Designing a minibinder for an SRPBCC family protein

The target is an SRPBCC family protein from Chlorobiales, or possibly one domain of it. Its site is a largely hydrophobic patch of loops and helix.

Target sequence: MNDNSFSIDAAITHVYDVPIPKDALMQFLSQPKTFEAYMPSVRKVEYVGASSDGAALYEWQYDIDMPLAPTLHIVIPTEYRRNGTVVTHHTPDGNAHNWMACSMTFEDAPESASHTYLTMNLHIRLKRASGTELHPLGLFMGQGFMSSQMQGRMEEIARVFVQKSVNALAAQQNGTP

Starting binder, 79 residues: SRSAEEEMREFKRDVREFIRRLREFLDDDDSDEARPIRKAAAAFLERVYEEIKEKFGDFEDSEEFLEEVRAVIDHLRRQ

Here is the predicted structure of the unmutated complex.
């Protein structure tokens, strides 16, 4: 089988102790504009319609740098859903060349109701015919190596997103521009 | 999530496999087509070298790995 047999995956799960109450944090991080503003490599999260069962459909436009490679410009379609204190963006076609699953779960911290434990899962999978579609030296890189490089990028992207979003929200709550 | 030791071990394996594949491909020769690949690979491995220093510099076997990577870089650049 040769159609798109080269695949890289990067997946993170992190729990953050955020000094912001759950409802405020959840409302802020549920907005697509928050990702555009504070998530590195995300250029746009564009509403493109609704599914037949009512899920909002978004296209995520990423500009992703890999070491020694041109910037990858990819578009990843997702369905947005919110179930209580869980927010998800998920690519419905499991065979898509560009696929993602992101979930955020918001829980009051055990020690303080003014803190939220945010669990963030982010998984991106890219399928291509060969590694050279992703990196000039892709002939010499296995799927595991490229996945590990993407993993490092995603961990930084997620950390920066949470840090900048929390800083921005904290500034709004204190009345400081 | 993985321990830092597991991360280092996996990184070493991946870099060594890259080097192995590169050597098999380059097994020779000196065609004009190979020169850009040697140059790109050397530049890439310089970045790998810096990443080892930054992320794994405190590991007891990191210096041996740095020397290994440096030797490959020097070989690719030999004049």

The binder's first helix lays F11 and D14 against target F145, surrounds target F140 with R21, L22 and F25, and sets F18 among target L137, F140, M141 and F145. Its second helix contributes I37, A40, F44 and R47.

All structures and binding outcomes here are computational estimates, and none has been measured. Each candidate is compared with the parent sequence, the best design so far.

1. What do I37Y, A40V and F44T do on the second helix? They are predicted to destabilize the complex greatly, leaving no reliable pose. Binder F44 originally spans target L68, H135, L137, M141 and F145, which small, polar threonine probably cannot cover. The other edits add bulk beside target F140 and L137.

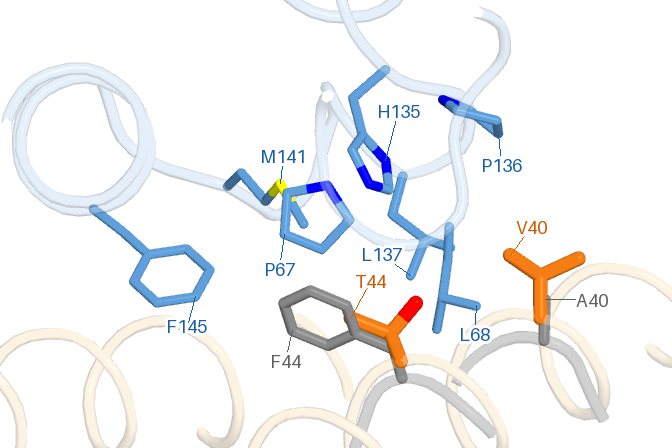
F44T and A40V near target L68 and L137, with old side chains gray, new ones orange and target residues blue. In every panel, a dashed line is a polar contact in that particular model; some don't hold up in repeat predictions, and the text doesn't count them.

2. How does a candidate with F18N, F25A, A40L and A41S fare? It underperforms badly in silico, and its placement is uncertain. Binder F18 and F25 both meet target F140 in the parent sequence, so polar asparagine and tiny alanine plausibly leave that ring with too little cover.

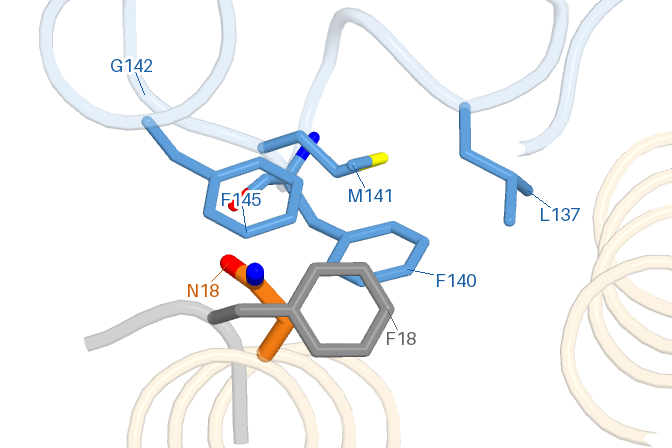
F18N among target L137, F140, M141 and F145.

3. What about D14E, F18M, I37E and A41S? The predicted effect is strongly negative. No trustworthy pose emerges, but I37E puts a charge where binder isoleucine meets target F140, and burying charge is costly. Methionine at binder position 18 stays hydrophobic, though it lacks the flat ring.

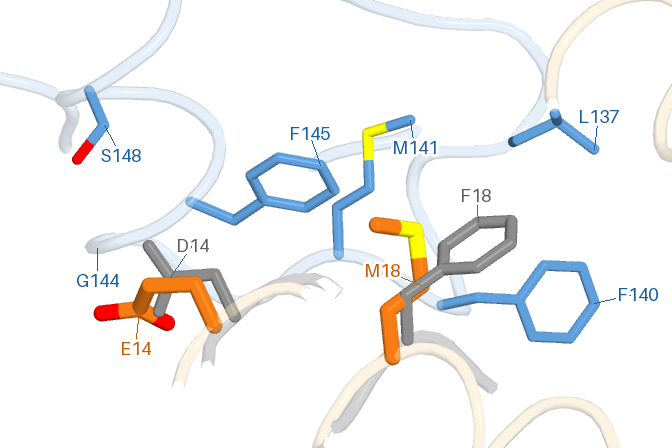
F18M and D14E, overlaid on the earlier pose, near target F140 and F145.

4. What follows from F18L, A40R, A41S and E51D? Binding is predicted to be severely impaired, and the new contacts are unclear. Leucine offers less surface than binder F18, while A40R brings a long, charged side chain to a spot facing target L137. Either could spoil the fit.

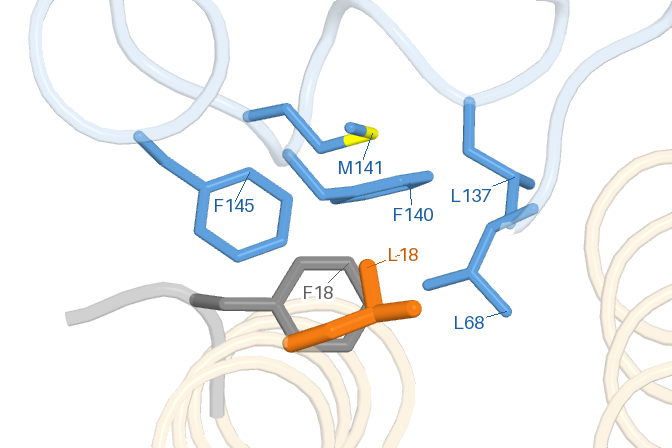
F18L with target L137, F140, M141 and F145.

5. How do L22V, A41N, F44G and R47V compare? This candidate falls far behind in silico, without a dependable pose. Glycine removes the whole side chain that binder position 44 extends toward target L68, L137 and M141, and may also loosen the second helix.

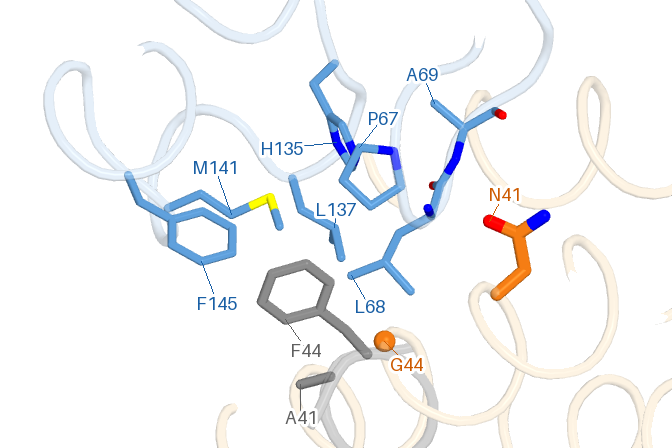
F44G and A41N near target L68, L137 and M141.

6. What happens with P36A, A40L and E51Q? These second-helix edits are predicted to improve binding, and all enter the parent sequence. Where binder A40 reaches only target L137, leucine also reaches L68 and P136. Binder E51 only grazes target Q149, whereas Q51 hydrogen-bonds to it, and binder R47 gains target P67. Position 36 makes no lasting contact, though alanine may suit the helix better than proline. The credit cannot be divided among them.

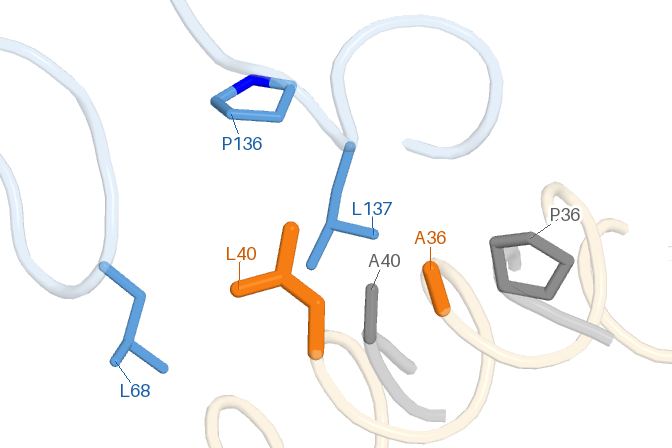
A40L and P36A with target L68, P136 and L137.

7. Where do F18G, L26W and F44R lead? They are predicted to destabilize the complex sharply, with no credible placement. Both binder rings that meet target L137, M141 and F145 disappear, probably leaving a gap at position 18 and a poorly accommodated charge at 44.

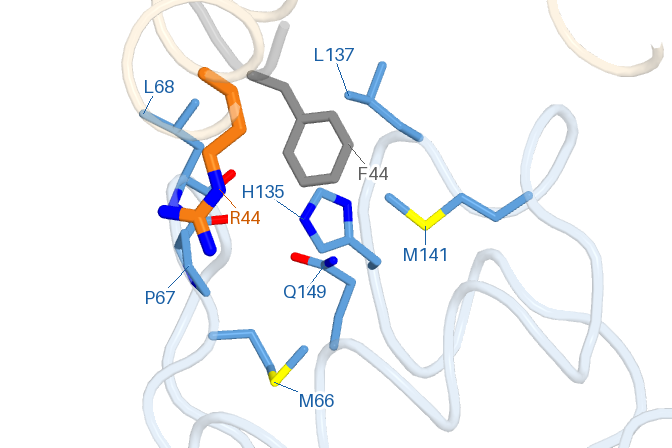
F44R, overlaid on the earlier pose, near target L68, L137 and M141.

8. What is the effect of D14F, R21V and R47Y? It is predicted to be strongly negative. The original binder residues lie against target F145, F140 and the P67–L68 pair, respectively. Without a reliable new pose the cause is unclear, but added hydrophobicity alone seems insufficient, even at a greasy site.

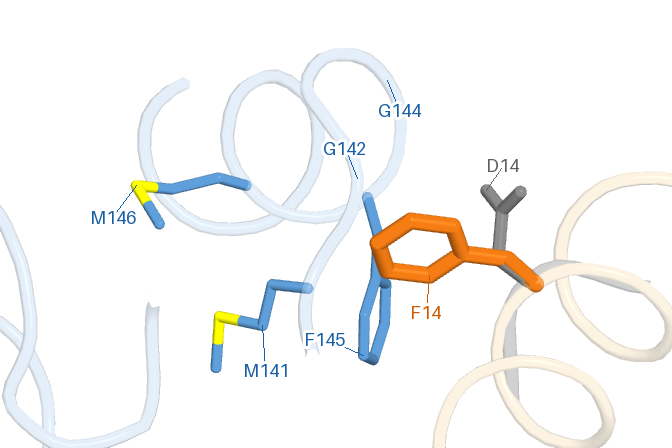
D14F, overlaid on the earlier pose, beside target G144 and F145.

9. How does the binder take F11Y, F18Y, A41Y and R47L? It underperforms by a wide margin in silico and cannot be placed with confidence. F18Y adds a hydroxyl amid hydrophobic target residues, where it may lack a partner, and A41Y could crowd target L137.

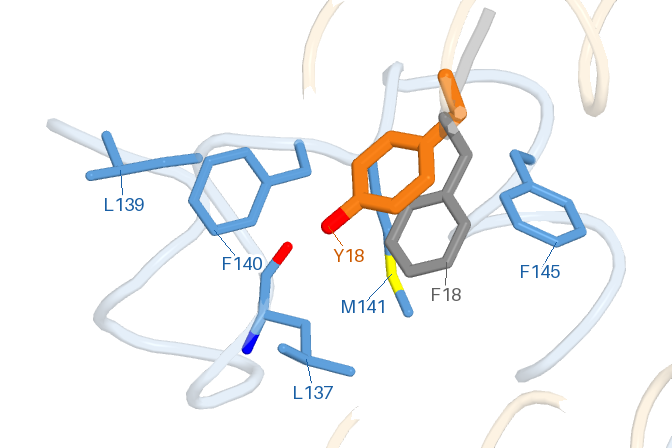
F18Y, overlaid on the earlier pose, among target L137, F140 and M141.

10. What comes of I37L, A41M, A43Y and R47Y? Together they are predicted to impair binding greatly. Binder L37 keeps target F140, Y43 keeps target L68, and M41 meets target L137 and F140 where alanine hardly reaches L137. Binder Y47 retains target P67 but loses L68. These contacts do not explain so large a drop.

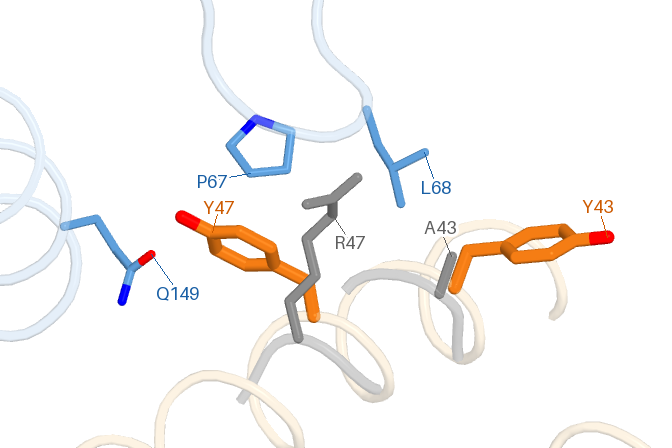
R47Y and A43Y near target P67, L68 and Q149.

11. And F18L, L22V, I37E and R47M? The predicted effect is heavily negative, and the pose is unresolved. Binder positions 18, 22 and 37 all border target F140, so shrinking the first two while charging the third plausibly erodes its hydrophobic pocket.

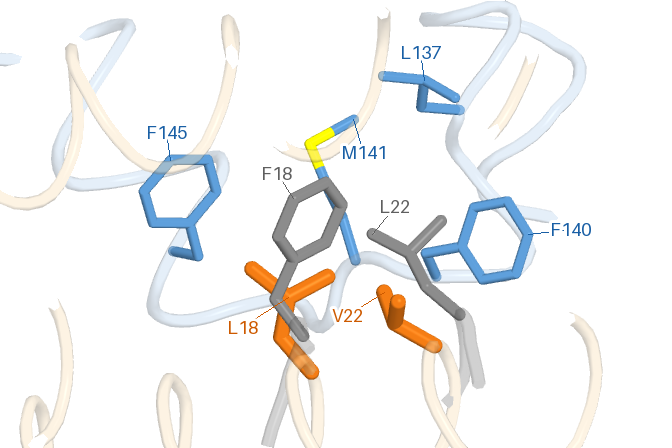
F18L and L22V near target L137 and F140.

12. What changes with F18E, L22Y, L26M and I37M? The candidate strongly underperforms in silico and adopts a different pose. Binder E18 now meets target L68 and P136, Y22 meets target L68, and M37 meets target D65, M66, P67 and R153, while binder M26 has no stable contact. Positions 18, 22 and 37 all abandon target F140, perhaps because glutamate suits that nonpolar patch poorly.

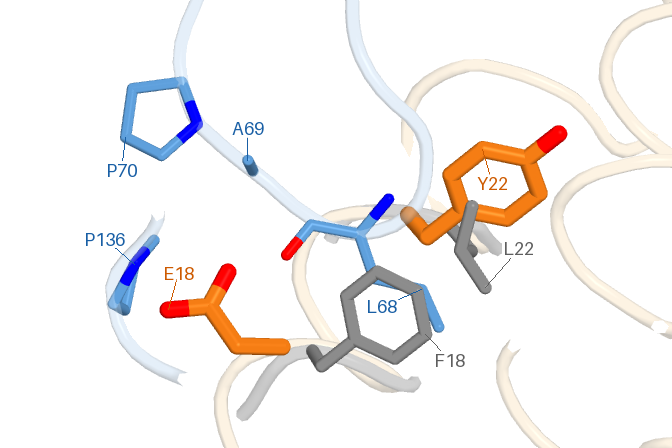
F18E and L22Y near target L68 and P136, with the old binder overlaid on the new pose.

13. How do E17Q, F25Y, F44L and R47H fare? They are predicted to stabilize the complex, and all join the parent sequence. Binder L44 gives up target Q149 but keeps L68, L137, M141 and F145, suggesting that a ring is optional here. Binder Y25 stays on target F140, Q17 newly brushes it, and H47 keeps target P67 while losing L68. Elsewhere, binder R21 gains a hydrogen bond to the target F140 backbone, and binder V48 meets target F145. A smaller residue at 44 may let the helices settle closer, though no edit is tested alone.

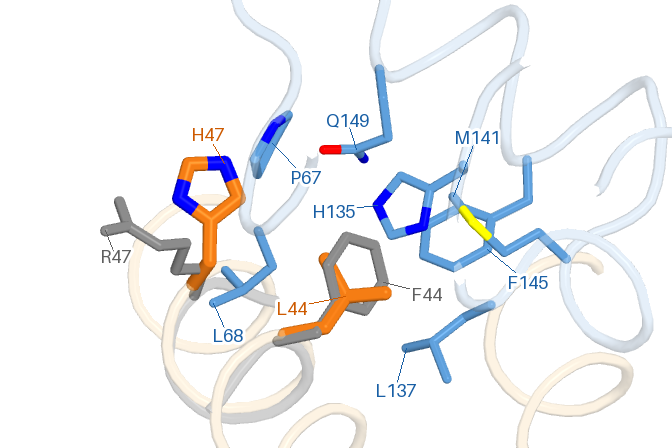
F44L and R47H near target P67, L68, M141 and F145.

14. What do Q17I, L22Y, I37V and A43V bring? They are predicted to impair binding severely, with no convincing pose. Around target F140, binder position 22 grows and 37 shrinks, which could distort the pocket. The new isoleucine and valines also branch close to the backbone, a shape helices tend to disfavor.

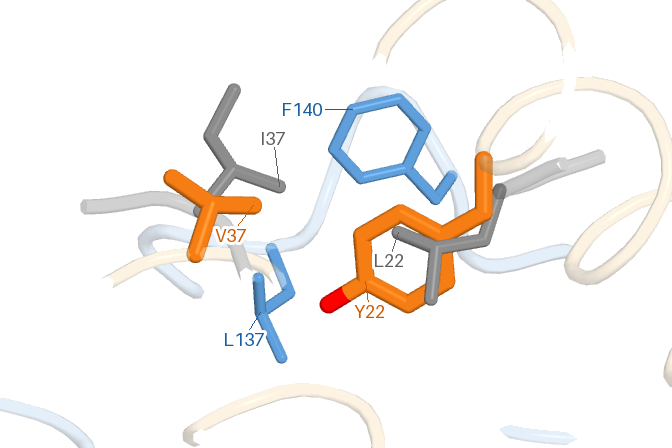
I37V and L22Y beside target L137 and F140.

15. What results from R2L, L22V, D32P and L66M? The predicted effect is about neutral, and the parent sequence stays. Binder V22 retains target F140, while the other edited positions make no persistent contact. Binder D14 gains a hydrogen bond to the target F145 backbone and binder L26 reaches target F140, without net benefit. L22V therefore looks tolerable, and may not be what hurts candidates 5 and 11.

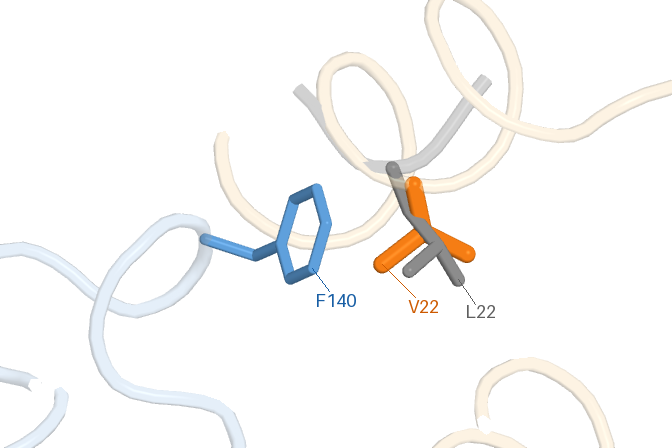
L22V beside target F140.

16. How about I37K, L40V, A41R and L44A? The complex is predicted to be greatly destabilized, its arrangement uncertain. Both binder leucines covering target L68 and L137 are shortened, and positive charges arrive near target F140 and L137. Lost packing and buried charge are both plausible causes.

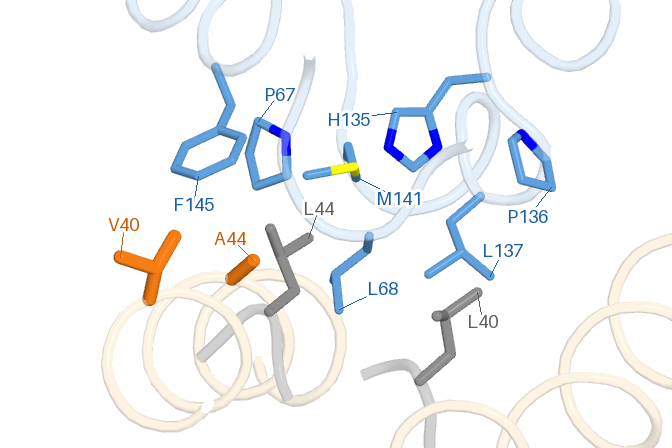
L44A and L40V near target L68, P136 and L137.

17. What happens with D14V, V15E, F18V and A41W? This candidate underperforms heavily in silico and lacks a reliable pose. Valine probably cannot bridge target L137, F140, M141 and F145 as binder F18 does. V15E also adds charge near target F145, and tryptophan may be too large beside target L137.

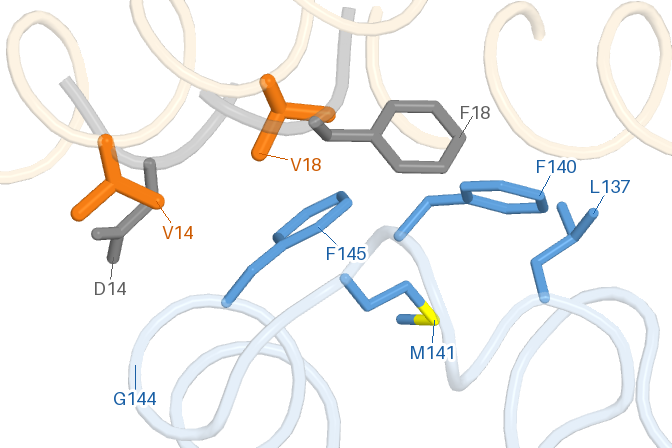
F18V and D14V, overlaid on the earlier pose, near target F140, G144 and F145.

The best design is candidate 13, which far outperforms the starting binder in silico. It carries E17Q, F25Y, P36A, A40L, F44L, R47H and E51Q.

Final sequence: SRSAEEEMREFKRDVRQFIRRLREYLDDDDSDEARAIRKLAAALLEHVYEQIKEKFGDFEDSEEFLEEVRAVIDHLRRQ

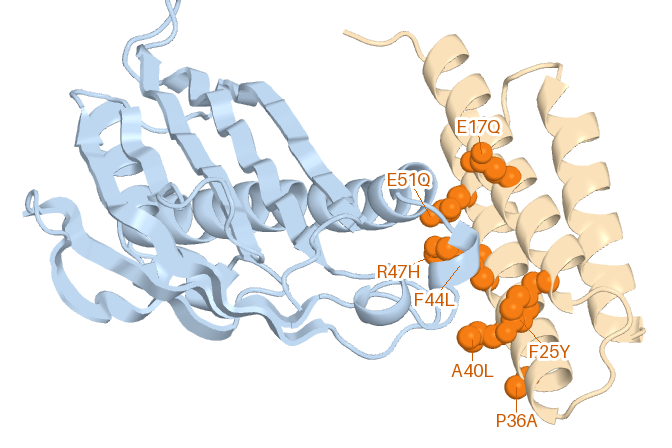
The final complex, with the target pale blue, the binder pale orange and side chains that differ from the start as orange spheres.

The predictions favor a closely fitted hydrophobic face over target L68, L137, F140, M141 and F145. At its center is binder F18: every candidate replacing it does far worse, though always alongside other edits. Around target F140, the favored binder has leucine or valine at 22, an aromatic ring at 25, isoleucine at 37 and a backbone hydrogen bond from R21.

On the binder's second helix, the predictions favor leucines at 40 and 44, with A43 against target L68 and V48 against target F145. Polar residues suit the rim, where binder D14 meets target G144 and F145, H47 meets target P67, and Q51 hydrogen-bonds to target Q149. As far as combined edits can show, the things to avoid are charge at binder positions 18, 37, 40 and 44, very small side chains at 44, and anything larger than alanine at 41.